An arginine on one helix of the target, a DUF2634 domain-containing protein, formed salt bridges with two different helices of the starting binder. It belonged to a cluster of arginines beside a patch of valine, leucine and tyrosine side chains. All structures and binding effects described here were predicted from computer models, not measured.

Target sequence: MIYADFSYYKDTYCGEMAEGDFKRLSRSASAYLDSVTLDRIPSVTDEKIKEKVREACCAVADALLRKEQRDGIAAESNDGVSVTYVTTSETNANERRLYQVVVLYLGNTGLLYRGVE

Starting minibinder, 69 residues: DEAKRIREALKNLSGEDKAIFQRFRNHILSGRIDYSEDDSDLFQKFLKRLQKKLGITASQLIDFILDQQ

The predicted pose of the binder on its target:
């Protein structure tokens, strides 16, 4: 399920991403949200929480575009040879950035997976 | 560079918005995954103002804060 459309992204969230990029990245953002919420979003009935999910989807799509742009710049810096791997430290930093974006919108909703240790 | 643009934009914020930014920054750096409803509303309104007026997204601001460490 895709949690935000381009009309919302442009007119309500006030995002700057082009429609083609948003359509692609909103699918990835929605999949990320499903993963960190353990597929709980479709059961939500509270309209305030539904709005926060739409905002989170837009913000994660923005973060994913930024990640792609970073990866593209790194590849160009390697003398035209594509470097396709990311270190464990960089992977953890990218995941922290994405998760902090989600926490901003969904951290008070009860939807986020917290892990049991 | 992006970090320099964000620093300059933050310098030009009102005193109230500077205080909100510092509170937001402390939250992000703390690693807490819970926000009070009041703080969540405060931060989202602040971020909407930044995005609409200055073109700074939540993702950019979070990256800026985390990259300062």
């Amino acid at each position: 399920m895709i949690y935000a459309d381009f009309s919302y992204y442009k007119d309500t969230y006030c995002g700057e991403m082009a429609e083609g990029d948003f359509k692609r990245l909103s699918r990835s953002a929605s999949a990320y949200l499903d993963s960190v919420t353990l597929d709980r979003i479709p059961s939500v009935t509270d309209e305030k929480i539904k709005e926060k999910v739409r905002e989170a989807c837009c913000a994660v799509a923005d973060a994913l575009l930024r990640k792609e742009q970073r990866d593209g710049i790194a590849a160009e810096s390697n003398d035209g040879v594509s470097v396709t791997y990311v270190t464990t430290s960089e992977t953890n930093a990218n995941e922290r950035r994405l998760y902090q974006v989600v926490v901003l919108y969904l951290g008070n909703t009860g939807l986020l997976y917290r892990g049991v240790e | 560079d992006e970090a320099k643009r964000i620093r300059e934009a933050l310098k030009n914020l009102s005193g109230e918005d500077k205080a909100i930014f510092q509170r937001f920054r402390n939250h992000i750096l703390s690693g807490r995954i819970d926000y009070s409803e009041d703080d969540s509303d405060l931060f989202q309104k602040f971020l909407k103002r930044l995005q609409k007026k200055l073109g700074i997204t939540a993702s950019q601001l979070i990256d800026f804060i985390l990259d300062q460490q």

That arginine was the target's R66, paired with the binder's E2 and D63. Each variant below carried binder mutations and was compared with the incumbent, the best design up to that point.

## Variant 1: positions 32 and 59

R to L at position 32 and S to A at position 59 together made predicted binding stronger. In helix 4, the serine had rested against target A63, and the alanine reached target D62 as well. Loop residue 32 only grazed target V103 in either form. Removing a positive charge near an arginine-rich surface may have helped, as may the packing at 59. Both mutations were kept.

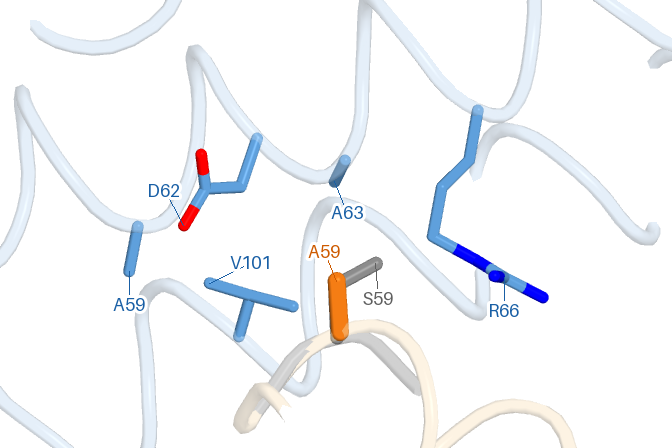
S to A at position 59 near target D62 and A63, with the old side chain gray, the new one orange and target residues blue. Throughout, dashed lines are the polar contacts of just the one model drawn; the description keeps to bonds found in a majority of the models.

## Variant 2: position 51

With Q to I at position 51, predicted binding was essentially unchanged. This helix 3 glutamine had lain against target Y13 and hydrogen-bonded to the backbone of target C14. Isoleucine made nonpolar contact with both, apparently an even trade for the hydrogen bond. The incumbent stayed.

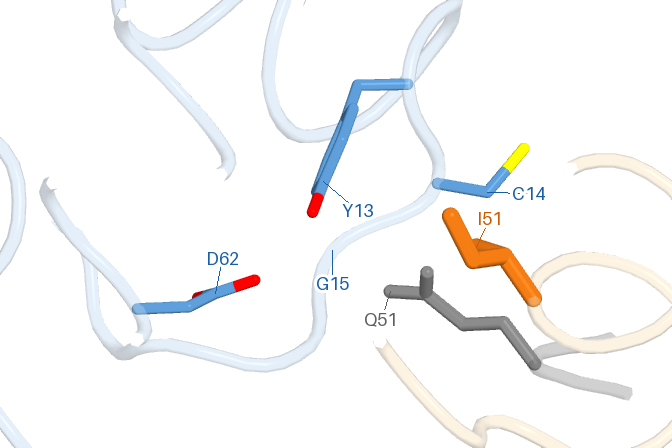
Q to I at position 51, beside target Y13 and C14.

## Variant 3: positions 51 and 60

Pairing Q to I at position 51 with Q to M at position 60 was expected to enhance affinity. I51 again met target Y13 and C14, while M60 in helix 4 lay against target R66, as the glutamine had. Elsewhere, binder F43 gained contact with target L104.

Because I51 alone had been neutral, the gain pointed to methionine, by itself or in concert with I51. Its flexible, nonpolar side chain may suit the hydrocarbon stretch of an arginine. This variant became the incumbent.

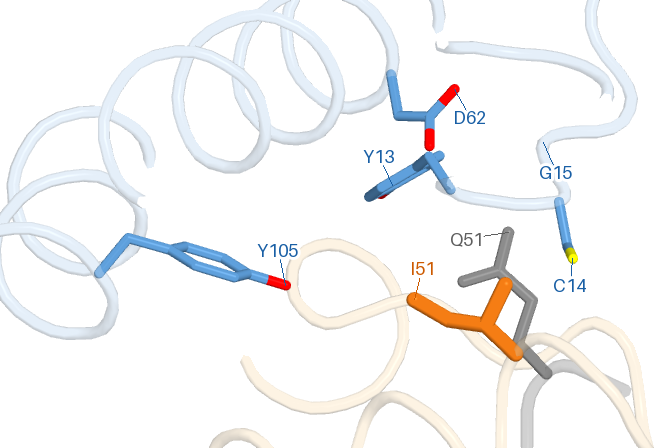
Q to I at position 51, with target Y13, C14 and Y105.

## Variant 4: positions 28 and 37

Predicted binding was weaker after I to K at position 28 and E to A at position 37. In helix 2, I28 had packed against target Q100, and backbone hydrogen bonds had linked it to target R96 and Q100. Lysine made only a hydrogen bond to that glutamine. Residue 37 hardly reached target N108 before or after, so the losses at 28 seemed the likelier cause. Neither mutation was retained.

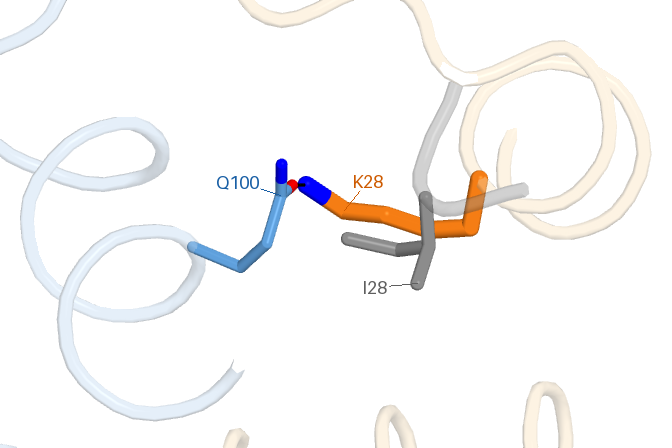
I to K at position 28, next to target Q100.

## Variant 5: positions 2 and 37

E to F at position 2 and E to Q at position 37 left predicted affinity about level. In helix 1, phenylalanine replaced the salt bridge to target R66 with a packing contact, and Q37 in helix 3 gained a hydrogen bond to target N108. The effects may have canceled, or both may have been small. The incumbent stood.

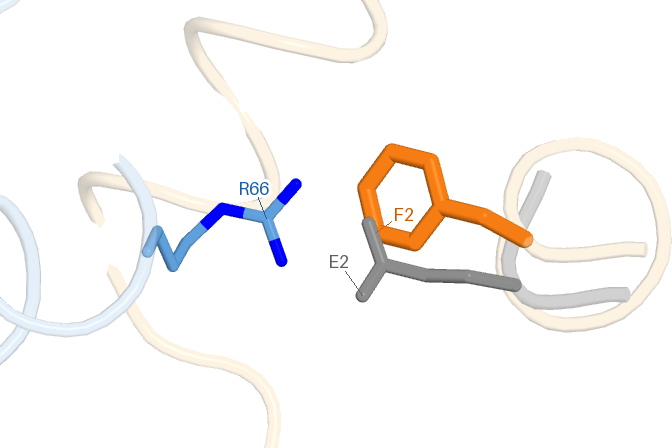
E to F at position 2, beside target R66.

## Variant 6: position 27

H to F at position 27 made little difference to predicted binding. The helix 2 histidine had lacked a consistent partner, whereas phenylalanine reached target V103 and L104. Binder I28 and Y35 also gained contacts there, but binder F43 lost its hold on target L104. The patch seemed to be rearranged with no net benefit, and the mutation was set aside.

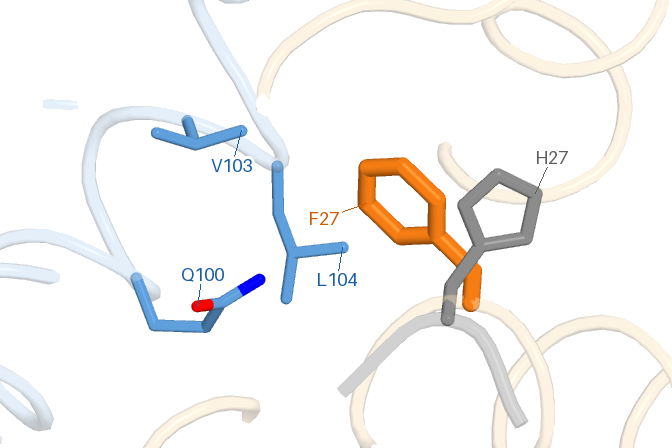
H to F at position 27, with target Q100, V103 and L104.

## Variant 7: positions 33, 47, 60 and 62

The combination of I to M at position 33, L to F at position 47, M to V at position 60 and I to K at position 62 was expected to reduce affinity sharply. In the incumbent, I33 had touched target Y99 and V103, L47 target L104, M60 target R66, and I62 target Q100 and V101.

The variant could not be placed reliably on the target, so its contacts were unknown. Burying a charge is costly, which made lysine in the hydrophobic seat of I62 a plausible culprit, though any of the four could have contributed. All were dropped.

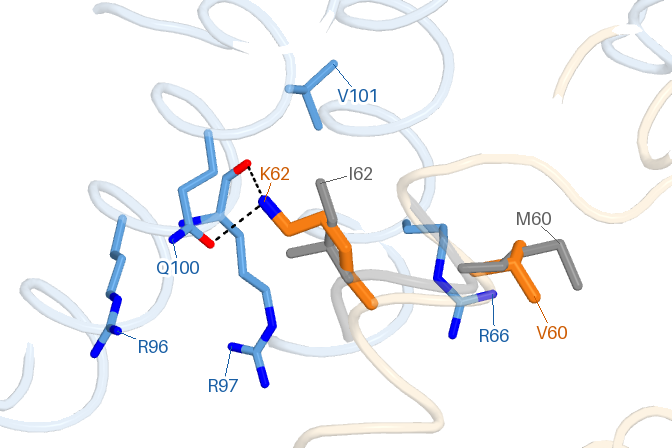
I to K at position 62 and M to V at position 60, with target R66, Q100 and V101.

## Variant 8: positions 62 and 67

I to R at position 62 with D to E at position 67 gave far weaker predicted binding. No dependable bound arrangement emerged. Both sites lay in helix 4, where D67 had formed a salt bridge with target R97. Glutamate preserved that negative charge, so suspicion fell more on the long, charged arginine introduced near target V101. The variant was discarded.

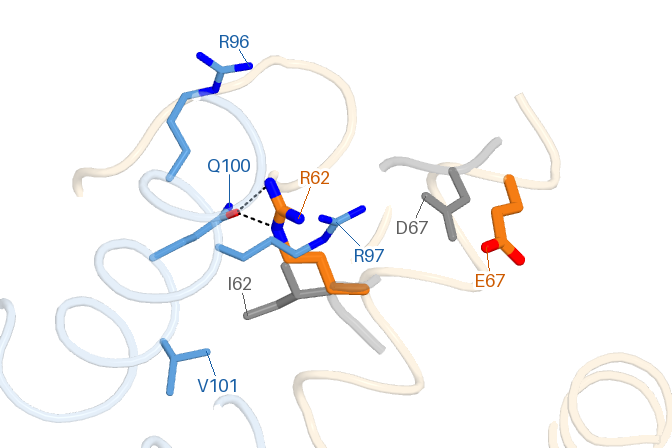
I to R at position 62 and D to E at position 67, with target R97, Q100 and V101.

## Variant 9: positions 31, 48, 51 and 62

Predicted binding became much weaker with G to P at position 31, K to R at position 48, I to V at position 51 and I to F at position 62. Binder R48 preserved a salt bridge to target E55, but V51 lost target Y13, and binder I33 lost target V103. F62 still met target Q100 and V101 and added target L104.

Proline may have distorted the loop where glycine had brushed target R96 and Q100, or the aromatic ring may have been too bulky at 62. The contacts did not settle which, and the incumbent remained.

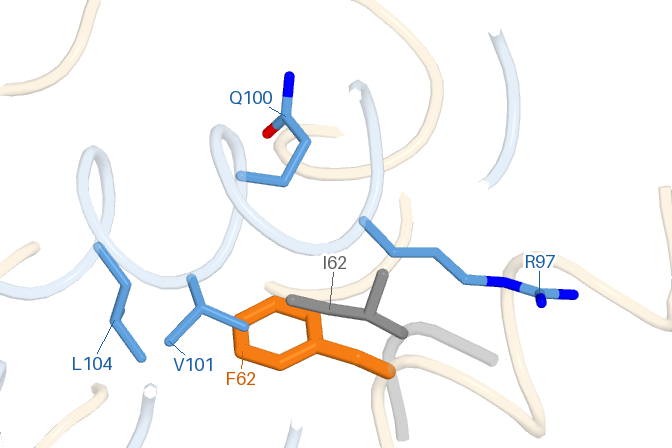
I to F at position 62, among target R97, Q100, V101 and L104.

## Variant 10: positions 27, 41, 47 and 66

Predicted binding became stronger with H to F at position 27, D to E at position 41, L to I at position 47 and L to N at position 66. In helix 4, L66 had leaned on target R97, whereas asparagine hydrogen-bonded to target R96 and Q100, plausibly a better match for that polar edge. F27 reached target V103, and binder Y35 bonded to the backbone of target L104.

In helix 3, E41 had no lasting partner and I47 loosened its contact with target L104. F27 alone had been neutral, and no single mutation could be credited. All four were carried forward.

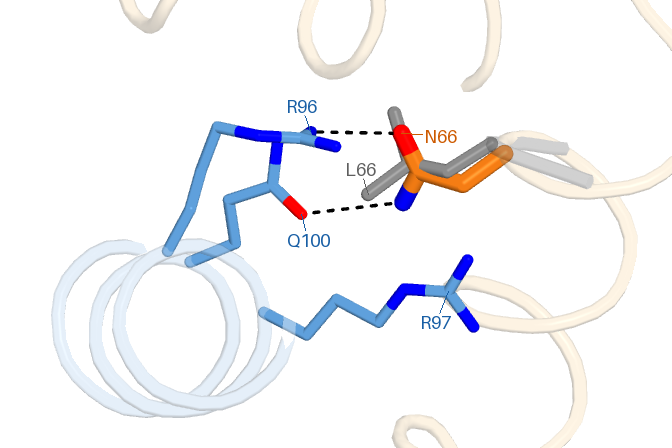
L to N at position 66, near target R96, R97 and Q100.

## Variant 11: positions 60 and 63

M to Y at position 60 plus D to E at position 63 was expected to reduce affinity greatly. From helix 4, D63 had formed salt bridges with target R66, R70 and R97. Glutamate, one carbon longer, lost the bridge to target R97. Y60 still lay against target R66, but binder E2 no longer paired with that arginine, and new salt bridges to target K48 evidently did not compensate. Either the extra length at 63 or the bulk at 60 could have upset the cluster. Neither was kept.

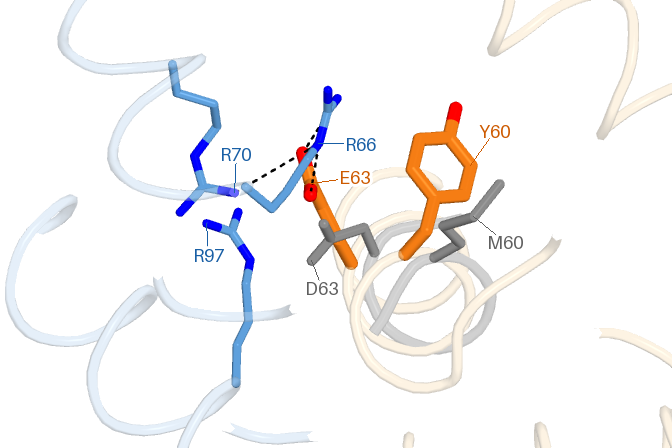
D to E at position 63 and M to Y at position 60, with target R66, R70 and R97.

## Variant 12: positions 62 and 63

After I to E at position 62 and D to W at position 63, predicted binding was far weaker. The models offered no trustworthy placement of the binder. The pair put a charge where a nonpolar residue had packed and removed the acid facing the target's arginines, probably a mismatch at both sites. The incumbent was retained.

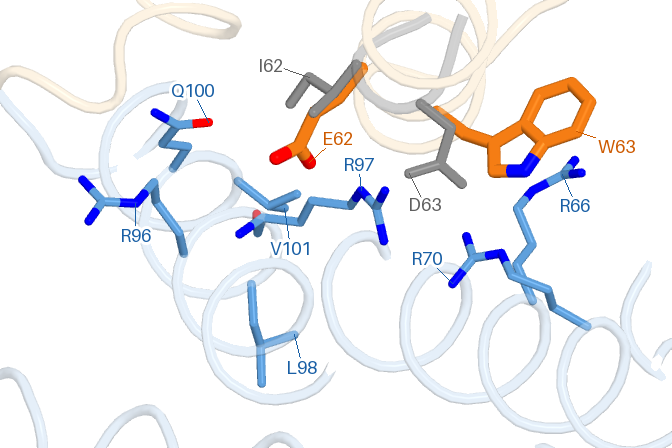
I to E at position 62 and D to W at position 63, with target R66, R70, R97 and V101.

## Variant 13: positions 27 and 63

F to Y at position 27 and D to R at position 63 led to much weaker predicted binding. Y27 lost the contact with target V103, while R63 brought positive charge close to target R70 and R97. Exchanging salt bridges for repulsion probably did most of the harm, although the two mutations were not separated. Both were rejected.

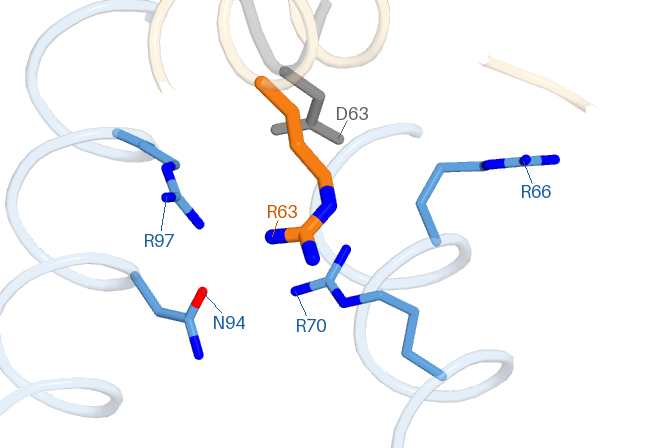
D to R at position 63, with target R66, R70 and R97.

## Variant 14: position 40

S to L at position 40 was expected to enhance affinity. The helix 3 serine had hydrogen-bonded to target N108, and leucine instead nestled against the target loop at G107 and N108. Binder E37 and E41 gained hydrogen bonds to that asparagine, although binder I28 and Y35 lost contacts elsewhere. The larger side chain seemed to seat the helix better against the loop, and L40 joined the incumbent.

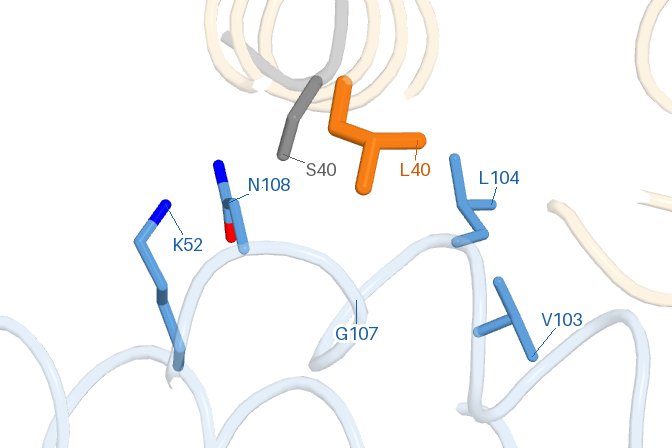
S to L at position 40, near target L104, G107 and N108.

## Variant 15: position 21

Predicted binding held steady with F to Y at position 21. Neither ring engaged the target consistently from this helix 2 site, which probably explained why the added hydroxyl mattered little. Binder I47 lost contact with target L104 at no evident cost. The mutation was not adopted.

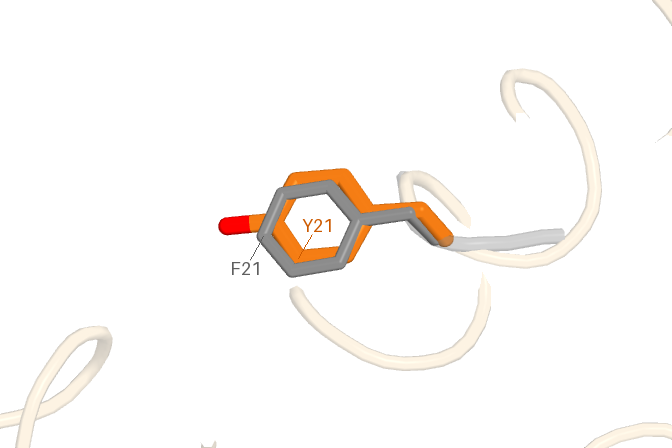
F to Y at position 21, with no target residue close enough to draw.

## Variant 16: positions 57 and 65

T to S at position 57 and I to V at position 65 had no clear effect on predicted affinity. Loop residue 57 only skimmed target Y13 and D62 in both forms, and residue 65 in helix 4 had no stable target partner. Trimming a carbon from each appeared to be tolerated, and the incumbent stayed.

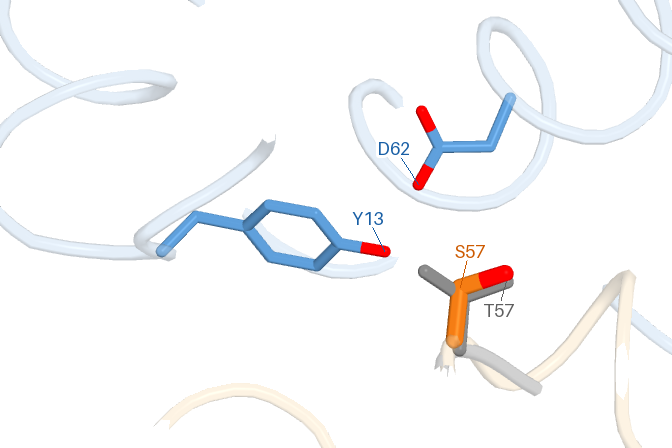
T to S at position 57, near target Y13 and D62.

## Variant 17: positions 2, 27, 37 and 63

Together, E to I at position 2, F to H at position 27, E to Y at position 37 and D to E at position 63 were expected to reduce affinity. I2 gave up the salt bridge to target R66, and H27 lost the packing against target V103 and L104, while Y37 preserved the contacts with target N108. As in variant 11, E63 bridged to target R66 and R70 but not R97, suggesting that length mattered as well as charge. The blame could not be apportioned, and none of the mutations was kept.

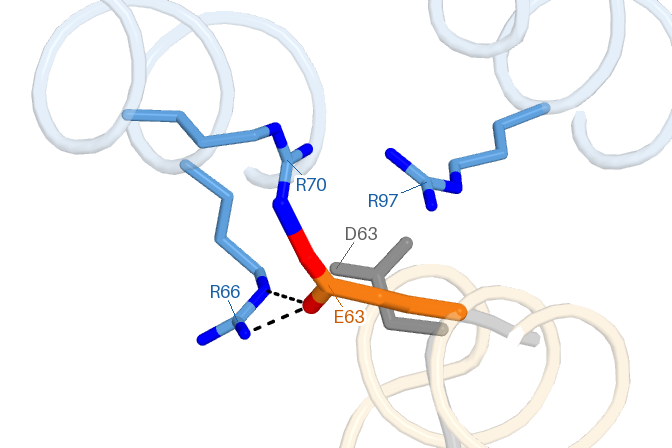
D to E at position 63, beside target R66, R70 and R97.

## The resulting design

Variant 14 was the best overall, with far stronger predicted binding than the starting design and a confidently modelled interface. It carried the new residues F27, L32, L40, E41, I47, I51, A59, M60 and N66.

Final sequence: DEAKRIREALKNLSGEDKAIFQRFRNFILSGLIDYSEDDLELFQKFIKRLIKKLGITAAMLIDFINDQQ

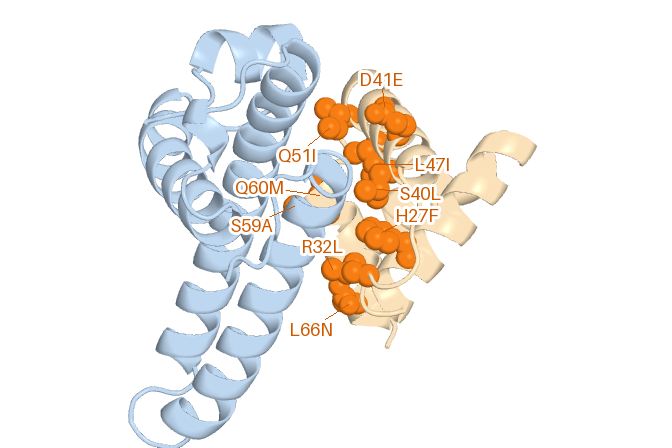
The final complex, with the target pale blue, the binder pale orange and side chains that differ from the start as orange spheres.

The predictions favored a binder with a compact hydrophobic residue beside a short acid on helix 4: I62 against target R97, Q100 and V101, and D63 paired with target R66, R70 and R97. Binder E2 and D67 added salt bridges to those arginines. Nearby, the preferred combination was a small residue at 59, methionine at 60 and a polar amide at 66.

Nonpolar side chains suited much of the remaining surface. Binder F24, F27, L32, F43 and I47 covered the patch around target V103 and L104, binder I28 met target Q100, and leucine was preferred to serine at 40, beside the target's G107 and N108. Binder E41, Q44 and K48 supplied polar contacts to target K52 and E55.

The predictions argued against charged or aromatic residues at 62, longer or positive ones at 63, and lysine at 28. Each of those was tried only alongside other mutations, but every variant that altered 62 or 63 was expected to reduce affinity.